# Substitutions in a minibinder against a Marivirga DUF3347 protein

Our target was a DUF3347 domain-containing protein from Marivirga.

Target sequence: MRIQILTVAVCLTSILFSSCNTQSSEQKSETAVDSEVSVTDDGAQNLKAGTVSKEQLEGMLSAYFNIKNALVDTHAENAKSATNELIKHISDGMHSIQEVAKKIQERETIDQIREDFEVLSQDIYKLIKENPEVEKETVYKQYCPMALDNKGAFWLSNQEEIKNPYFGNKMLKCGKVQEKL

Starting binder: DDDVEDLKRLFRRLIRKAEKIFREFERLVRNLEKVKPEELEDFLEEVEDFAQAAENLKESLEEHDVDEETIRILKLYIKKLNEVIKELKKLQ

The predicted pose of the binder on its target:
């Protein structure tokens, strides 16, 4: 058993030193790193990374949430099926999303799919942040510090309620809303 | 079965992370004059998030009838995480 419990208890008694008050300060920055080509304009248009139509974003988000819900249910084949739906909505210039979606299709285990899902979640989040003018439903960025072997991971949801896709029912409510998009 | 063994693995990983948190807290206290305000705020948020995740793990262990000793140890670690949170809030 854990002899360290007694040791940790002793260490905590030494923590009682009071010290200075501090002010909190937070700055978060997002940068667009992918160059993507959109063909929604008159063909030879110079294109910005991350340009997406409302209809395309809606389709991508709908498919993404289906992947998330499949992982909440721990249903690897449904996650792969929903990933096929995601692929139908992505543009040729969305190289990172195409690449991770292809990886998901090749995975053998739910745990591997969940690893790739974290990358997909980063890509979809970046897409949303790069296209703030595109109308969409409310999206919540949610976070669990134990996901992916205590590395921590976020996901996106159209529901404020926490249903963790990295653990499913093992730790369904592990998470908090970090950001409303 | 597989779920119980998975939960015990999560428990062991949580305990190791909690011990890292306790060591980091001691380091911050020892060097408080050199600690940036945003570092304390970020660490408090990290510990609060982790303590909540530990509560969720405790509920899952209870639901799966994992042994009482494991749950007892987890409760002790949750209590210590909450003590760290209380002390960090005083430093804010």
């Amino acid at each position: 058993m854990r002899i360290q419990i007694l040791t940790v208890a002793v260490c905590l008694t030494s923590i009682l030193f009071s010290s200075c008050n501090t002010q909190s300060s937070e700055q978060k920055s997002e940068t667009a790193v992918d160059s993507e080509v959109s063909v929604t304009d008159d063909g030879a248009q110079n294109l910005k990374a991350g340009t997406v139509s409302k209809e395309q974003l809606e389709g991508m988000l709908s498919a993404y949430f289906n992947i998330k819900n499949a992982l909440v249910d721990t249903h690897a084949e449904n996650a792969k099926s929903a990933t096929n739906e995601l692929i139908k909505h992505i543009s040729d210039g969305m190289h990172s999303i195409q690449e991770v979606a292809k990886k998901i299709q090749e995975r053998e285990t739910i745990d591997q799919i969940r690893e790739d899902f974290e990358v997909l979640s980063q890509d979809i989040y970046k897409l949303i942040k790069e296209n703030p003018e595109v109308e969409k439903e409310t999206v919540y960025k949610q976070y669990c510090p134990m996901a992916l072997d205590n590395k921590g991971a976020f996901w996106l949801s159209n529901q404020e309620e926490i249903k963790n896709p990295y653990f499913g029912n093992k730790m369904l409510k592990c998470g908090k809303v970090q950001e409303k998009l | 079965d597989d779920d119980v063994e998975d939960l015990k693995r999560l428990f062991r990983r949580l305990i190791r992370k909690a011990e890292k948190i306790f060591r980091e807290f001691e380091r911050l206290v020892r060097n408080l004059e050199k600690v940036k305000p945003e570092e304390l705020e970020d660490f408090l948020e990290e510990v609060e998030d982790f303590a909540q995740a530990a509560e969720n793990l405790k509920e899952s262990l209870e639901e799966h009838d994992v042994d009482e000793e494991t749950i007892r140890i987890l409760k002790l670690y949750i209590k210590k995480l909450n003590e760290v949170i209380k002390e960090l809030k005083k430093l804010q």

All the structures and binding effects here were predicted by computer, not measured.

## E41S and D49N

Let's begin with E41S and D49N, on the binder's second helix. This mutant ranked worse than the starting design, our initial reference. Position 41 lay off the interface, but D49 had formed a salt bridge with the target's K176. Neutral asparagine offered only a hydrogen bond, and the binder's E45 lost its bridge to that lysine too. Weaker charge pairing was the likely cost.

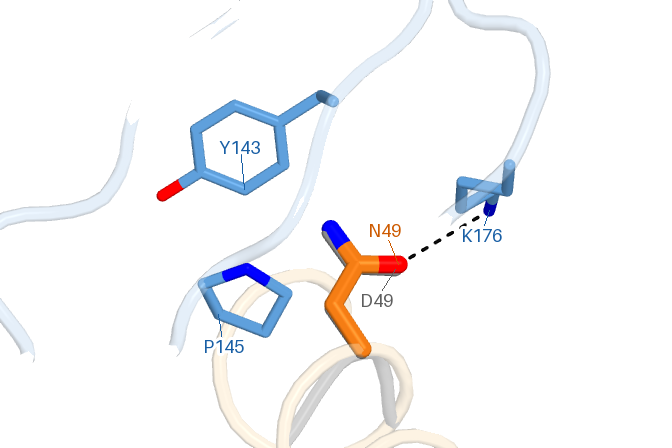
D49N near target Y143, P145 and K176, with the old side chain gray, the new one orange and the target's residues blue. Only one of the repeated predictions is pictured each time, with dashes for its possible hydrogen bonds; the text goes by what most predictions agree on, which may be fewer bonds.

## D49F and L76F

Next came D49F with L76F, and the mutant scored far below the reference. The ring at 49 lay against target Y143, C144, P145, G175 and K176, but could not pair with the lysine's charge. On helix 3, position 76 lost its contact with target I5, as did the binder's I73. Either substitution could have contributed.

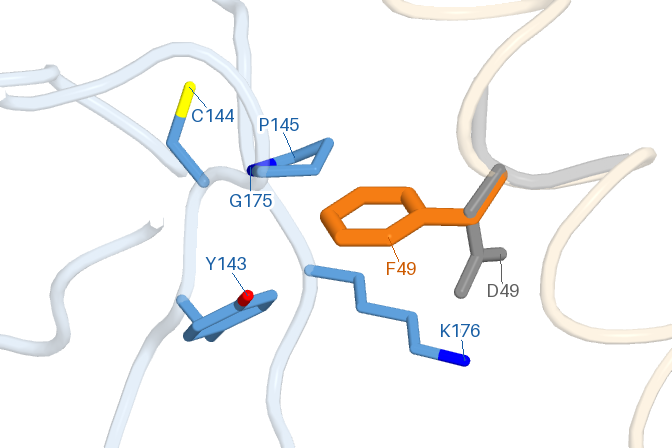
D49F beside target Y143, C144, P145, G175 and K176.

## Q52N and A54G

Q52N and A54G, both on helix 2, were together predicted to stabilize the complex. Neither original residue had held the target, and afterward N52 only grazed its G175. The binder did settle differently, bringing its F50 against target N150 and its N56 against target K173. Perhaps the smaller side chains helped indirectly. This mutant became the reference.

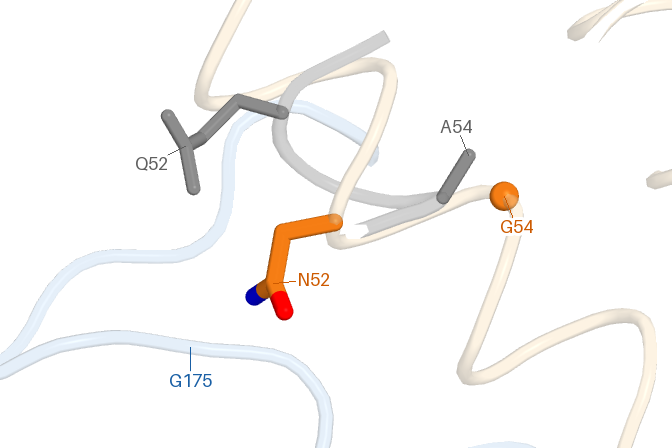
Q52N and A54G, with target G175.

## N56V and H64F

Adding N56V and H64F made the design more likely to bind, by the model. On helix 2, N56 had rested against target K173 and C174. Valine kept those neighbors and also reached M171, whose nonpolar side chain suits it. F64 merely brushed target N169, while the binder's D3 gained a salt bridge to target K170. Better hydrophobic packing was a plausible explanation, though the substitutions were not separated. We carried both into the new reference.

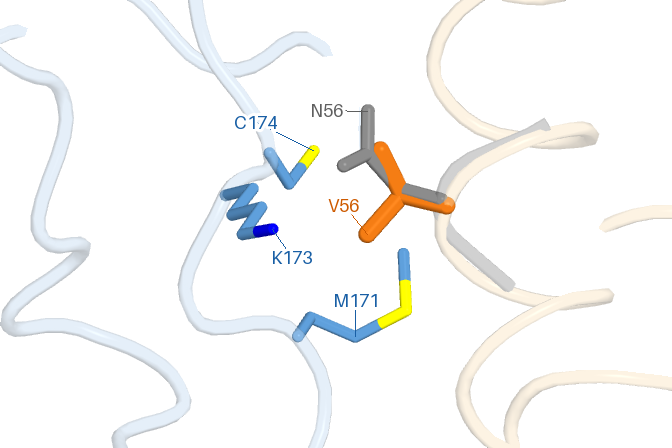
N56V among target M171, K173 and C174.

## R30E and K34E

What about R30E and K34E, two charge reversals on helix 1? The mutant ranked about level with the reference, which we kept. Neither position engaged the target with either charge, which probably explained the indifference.

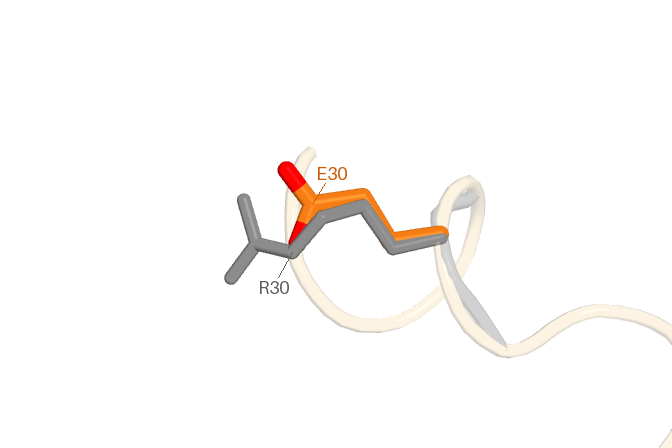
R30E, with no target residue near enough to draw.

## R13K and K34E

Pairing R13K with K34E also scored about the same, and the reference stayed. Here, though, we were at the interface. R13, on helix 1, had made a salt bridge to target D149 and a hydrogen bond to the backbone of target N150. Lysine, also long and positive, preserved both. Position 34 remained out of contact.

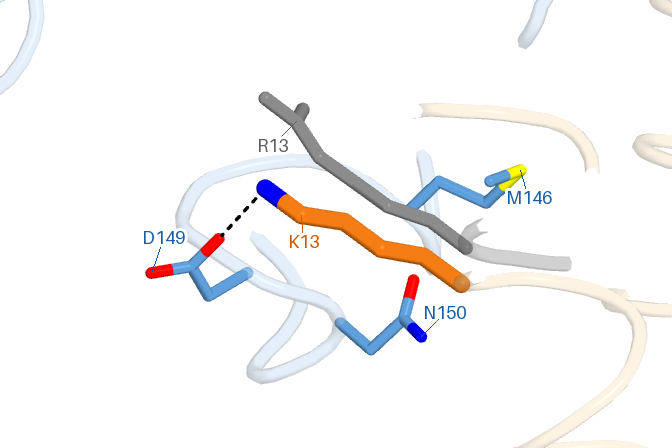
R13K beside target M146, D149 and N150.

## R13K and K80A

With R13K and K80A, predicted stability hardly changed, so neither was adopted. Lysine again maintained the links to target D149 and N150. On helix 3, K80 had only skimmed target I5, and alanine skimmed target L12 instead, so there seemed little to lose.

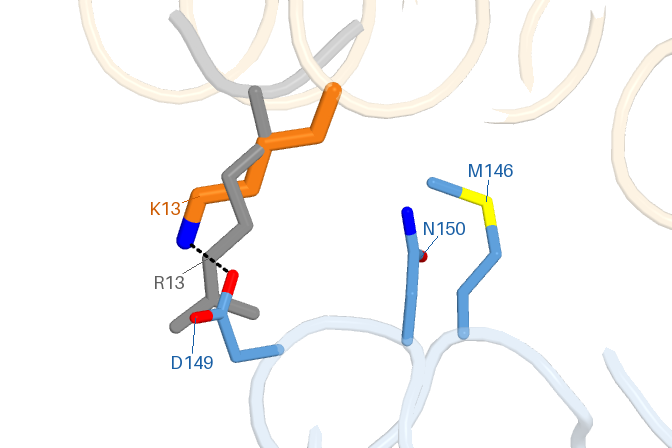
R13K with target M146, D149 and N150.

## E19L and F22H

The E19L and F22H mutant was about as likely to bind as the reference, by the model, and did not replace it. The binder adopted a different placement, yet these helix 1 positions had no lasting hold on the target before or after.

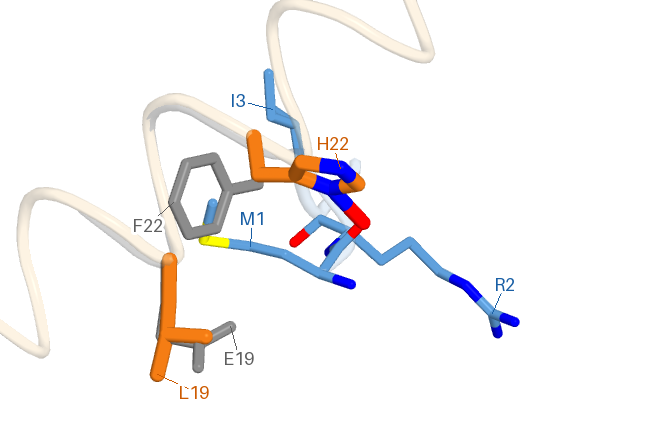
F22H and E19L, with target M1, R2 and I3.

## K89R and K90G

K89R and K90G, at the end of helix 3, left the ranking essentially unchanged, and we retained the reference. Both positions stayed clear of the interface. The binder's F25 picked up target L12, with no evident benefit.

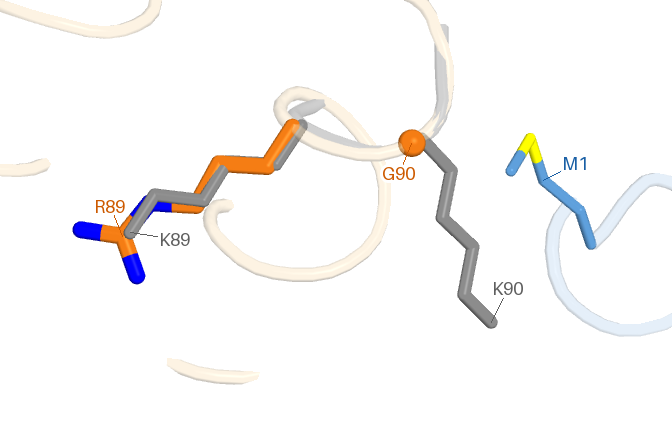
K90G and K89R, with target M1.

## L10I and V56S

Now consider L10I with V56S, a combination predicted to destabilize the complex. On helix 1, isoleucine kept leucine's contacts with target M146 and F167 and added M171. Serine at 56 retained target C174 and hydrogen-bonded to the K173 backbone, but no longer reached M171. The bridge from binder D3 to target K170 also vanished.

Recall that asparagine at 56 had missed M171 too. That suggested a preference for a nonpolar residue here, although L10I may have shared the blame. The reference stood.

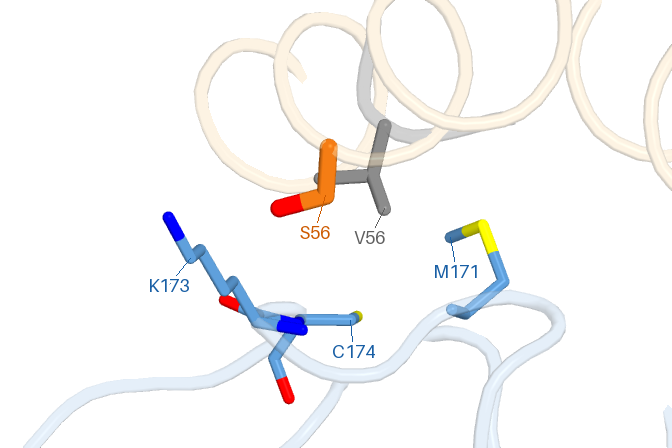
V56S among target M171, K173 and C174.

## E19L and F50I

E19L with F50I ranked worse, so we set it aside. On helix 2, the ring of F50 had spanned target P145, M146 and N150, whereas the smaller isoleucine reached only P145. A new hydrogen bond from binder R13 to the target's M146 backbone evidently did not compensate. Since E19L made no contact and had appeared in a neutral mutant, losing the broad ring was the likelier cause.

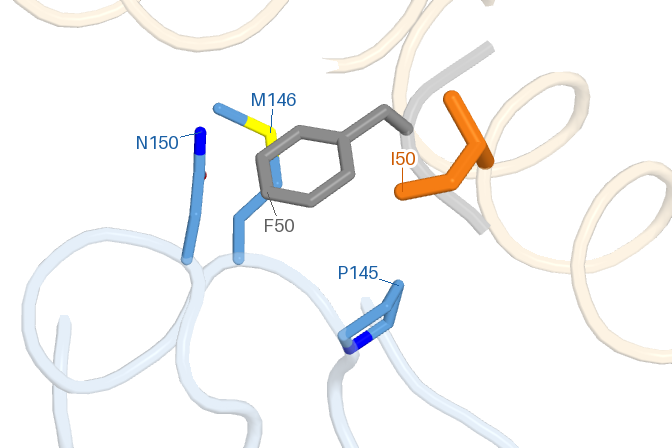
F50I with target P145, M146 and N150.

## L88M and Q92P

At the binder's C-terminal end, L88M and Q92P scored on a par with the reference and were not kept. Neither site engaged the target. Elsewhere, binder F22 met target V8 and binder Y77 met target I5, apparently to little effect.

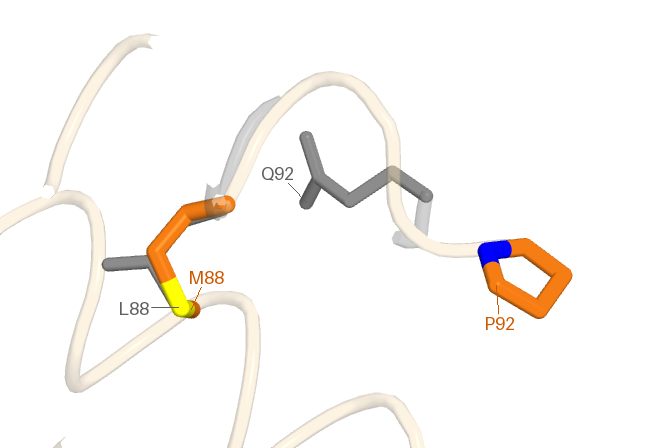
Q92P and L88M, with no target residue within drawing range.

## R13K and K90G

Combining R13K with K90G made no clear difference to predicted stability, leaving the reference in place. Even with the binder positioned differently, K13 held on to target D149 and the N150 backbone. Position 90 remained uninvolved.

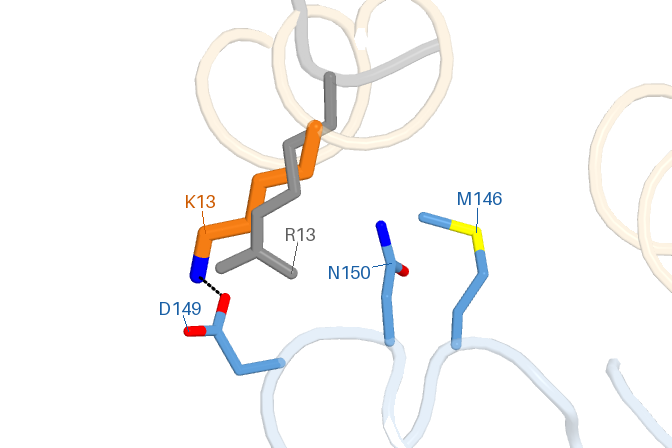
R13K alongside target M146, D149 and N150.

## D49W and E87L

The D49W and E87L mutant was far less likely to bind, by the model, and was dropped. Tryptophan contacted target Y143, P145, K176 and Q178, but the salt bridges from binder positions 49 and 45 to K176 were gone. On helix 3, the previously uninvolved position 87 now met target I5 and V8.

Notice the pattern: asparagine, phenylalanine and tryptophan each removed the charge at 49, and each mutant ranked worse. All carried a second substitution, but together they pointed to a need for the acid.

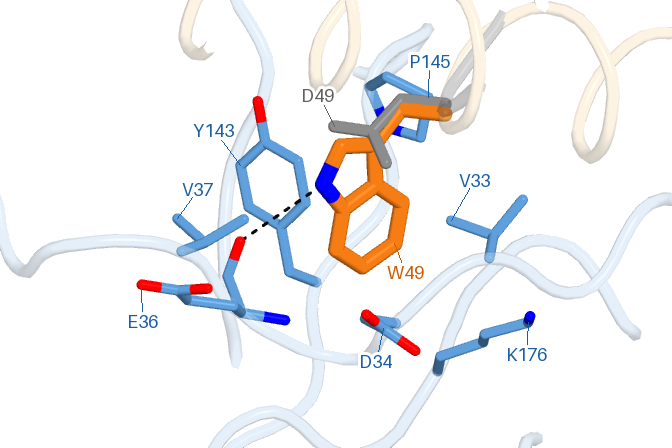
D49W with target residues including Y143, P145 and K176.

## R13V and L57I

R13V together with L57I scored far below the reference, which we retained. Valine sat against target M146 and N150, but its short, uncharged side chain left the D149 salt bridge broken, and the N150 hydrogen bond disappeared. On helix 2, isoleucine kept leucine's contact with target M171 and added M146. The binder's D3 also lost target K170, and its L10 lost target M146. Given how well lysine had served at 13, the missing charge was the leading suspect, though L57I was never tested separately.

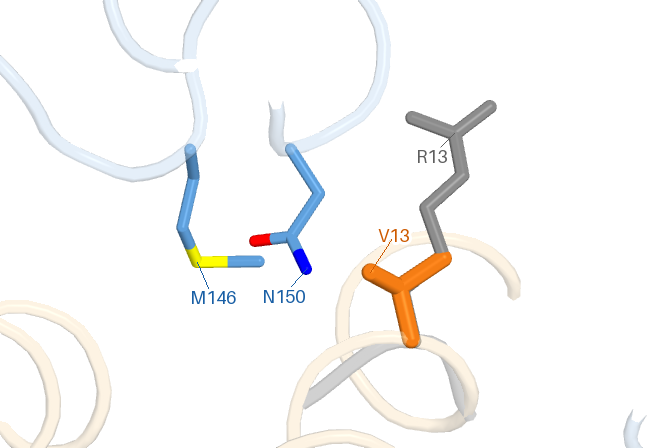
R13V beside target M146 and N150.

## K80E and E87K

Swapping charges on helix 3 with K80E and E87K gave roughly the same rank, and the reference remained. Position 80 gave up its faint touch on target I5, and 87 stayed out of contact. Neither charge appeared important.

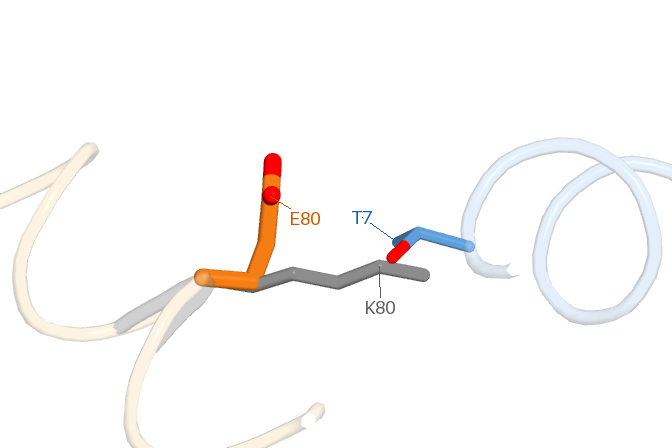
K80E with target T7.

## L88M and L91A

L88M and L91A were predicted neither to stabilize nor to destabilize the complex appreciably, and were not adopted. Both C-terminal positions remained off the interface, and a new contact between binder K80 and target I15 brought no apparent gain.

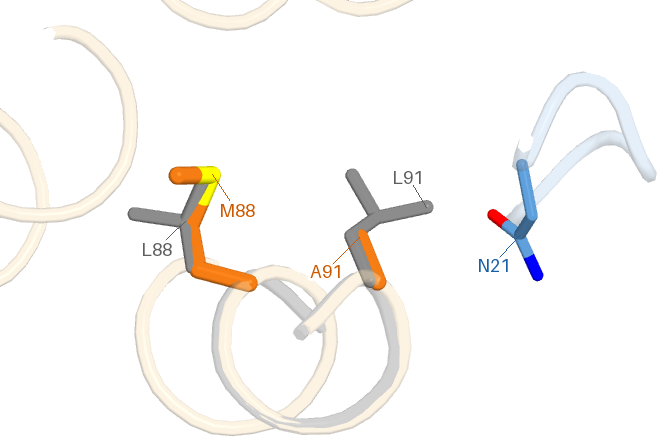
L91A and L88M, with target N21.

## The design with Q52N, A54G, N56V and H64F

The best design overall carried Q52N, A54G, N56V and H64F. It ranked far better than the start, and its interface was predicted with confidence.

Final binder: DDDVEDLKRLFRRLIRKAEKIFREFERLVRNLEKVKPEELEDFLEEVEDFANAGEVLKESLEEFDVDEETIRILKLYIKKLNEVIKELKKLQ

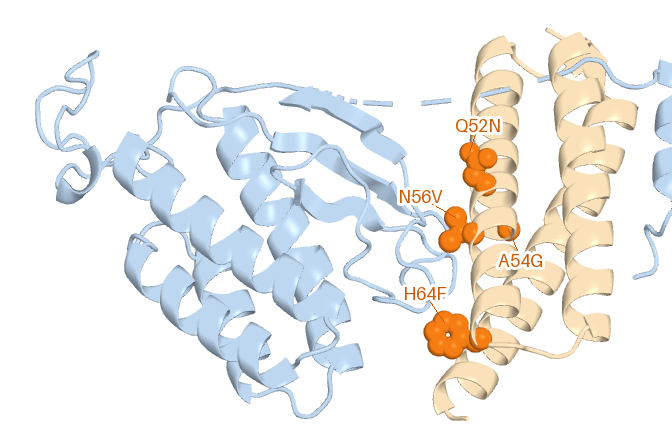
The whole final complex, with the target pale blue, the binder pale orange and the side chains that differ from the start as orange spheres.

So what did this target want? The predictions favored a nonpolar center on the binder's first two helices. There, binder L10, L14, F50 and A53 gathered around target M146, with L10 also meeting F167, while binder V56 and L57 covered target M171. A broad aromatic ring seemed preferable at 50, and a small hydrophobic side chain at 56.

Around that center, the predictions favored complementary charges: acids at binder 45 and 49 for target K176, acids at 3 and 6 for target K170, and arginine or lysine at 13 for target D149. The binder's L7 also leaned against K170, and its S60 hydrogen-bonded to that residue's backbone.

They argued against trading the charge at 13 or 49 for nonpolar contact, and more tentatively against shrinking F50 or making 56 polar. New contacts with the target's N-terminal stretch brought no evident predicted benefit.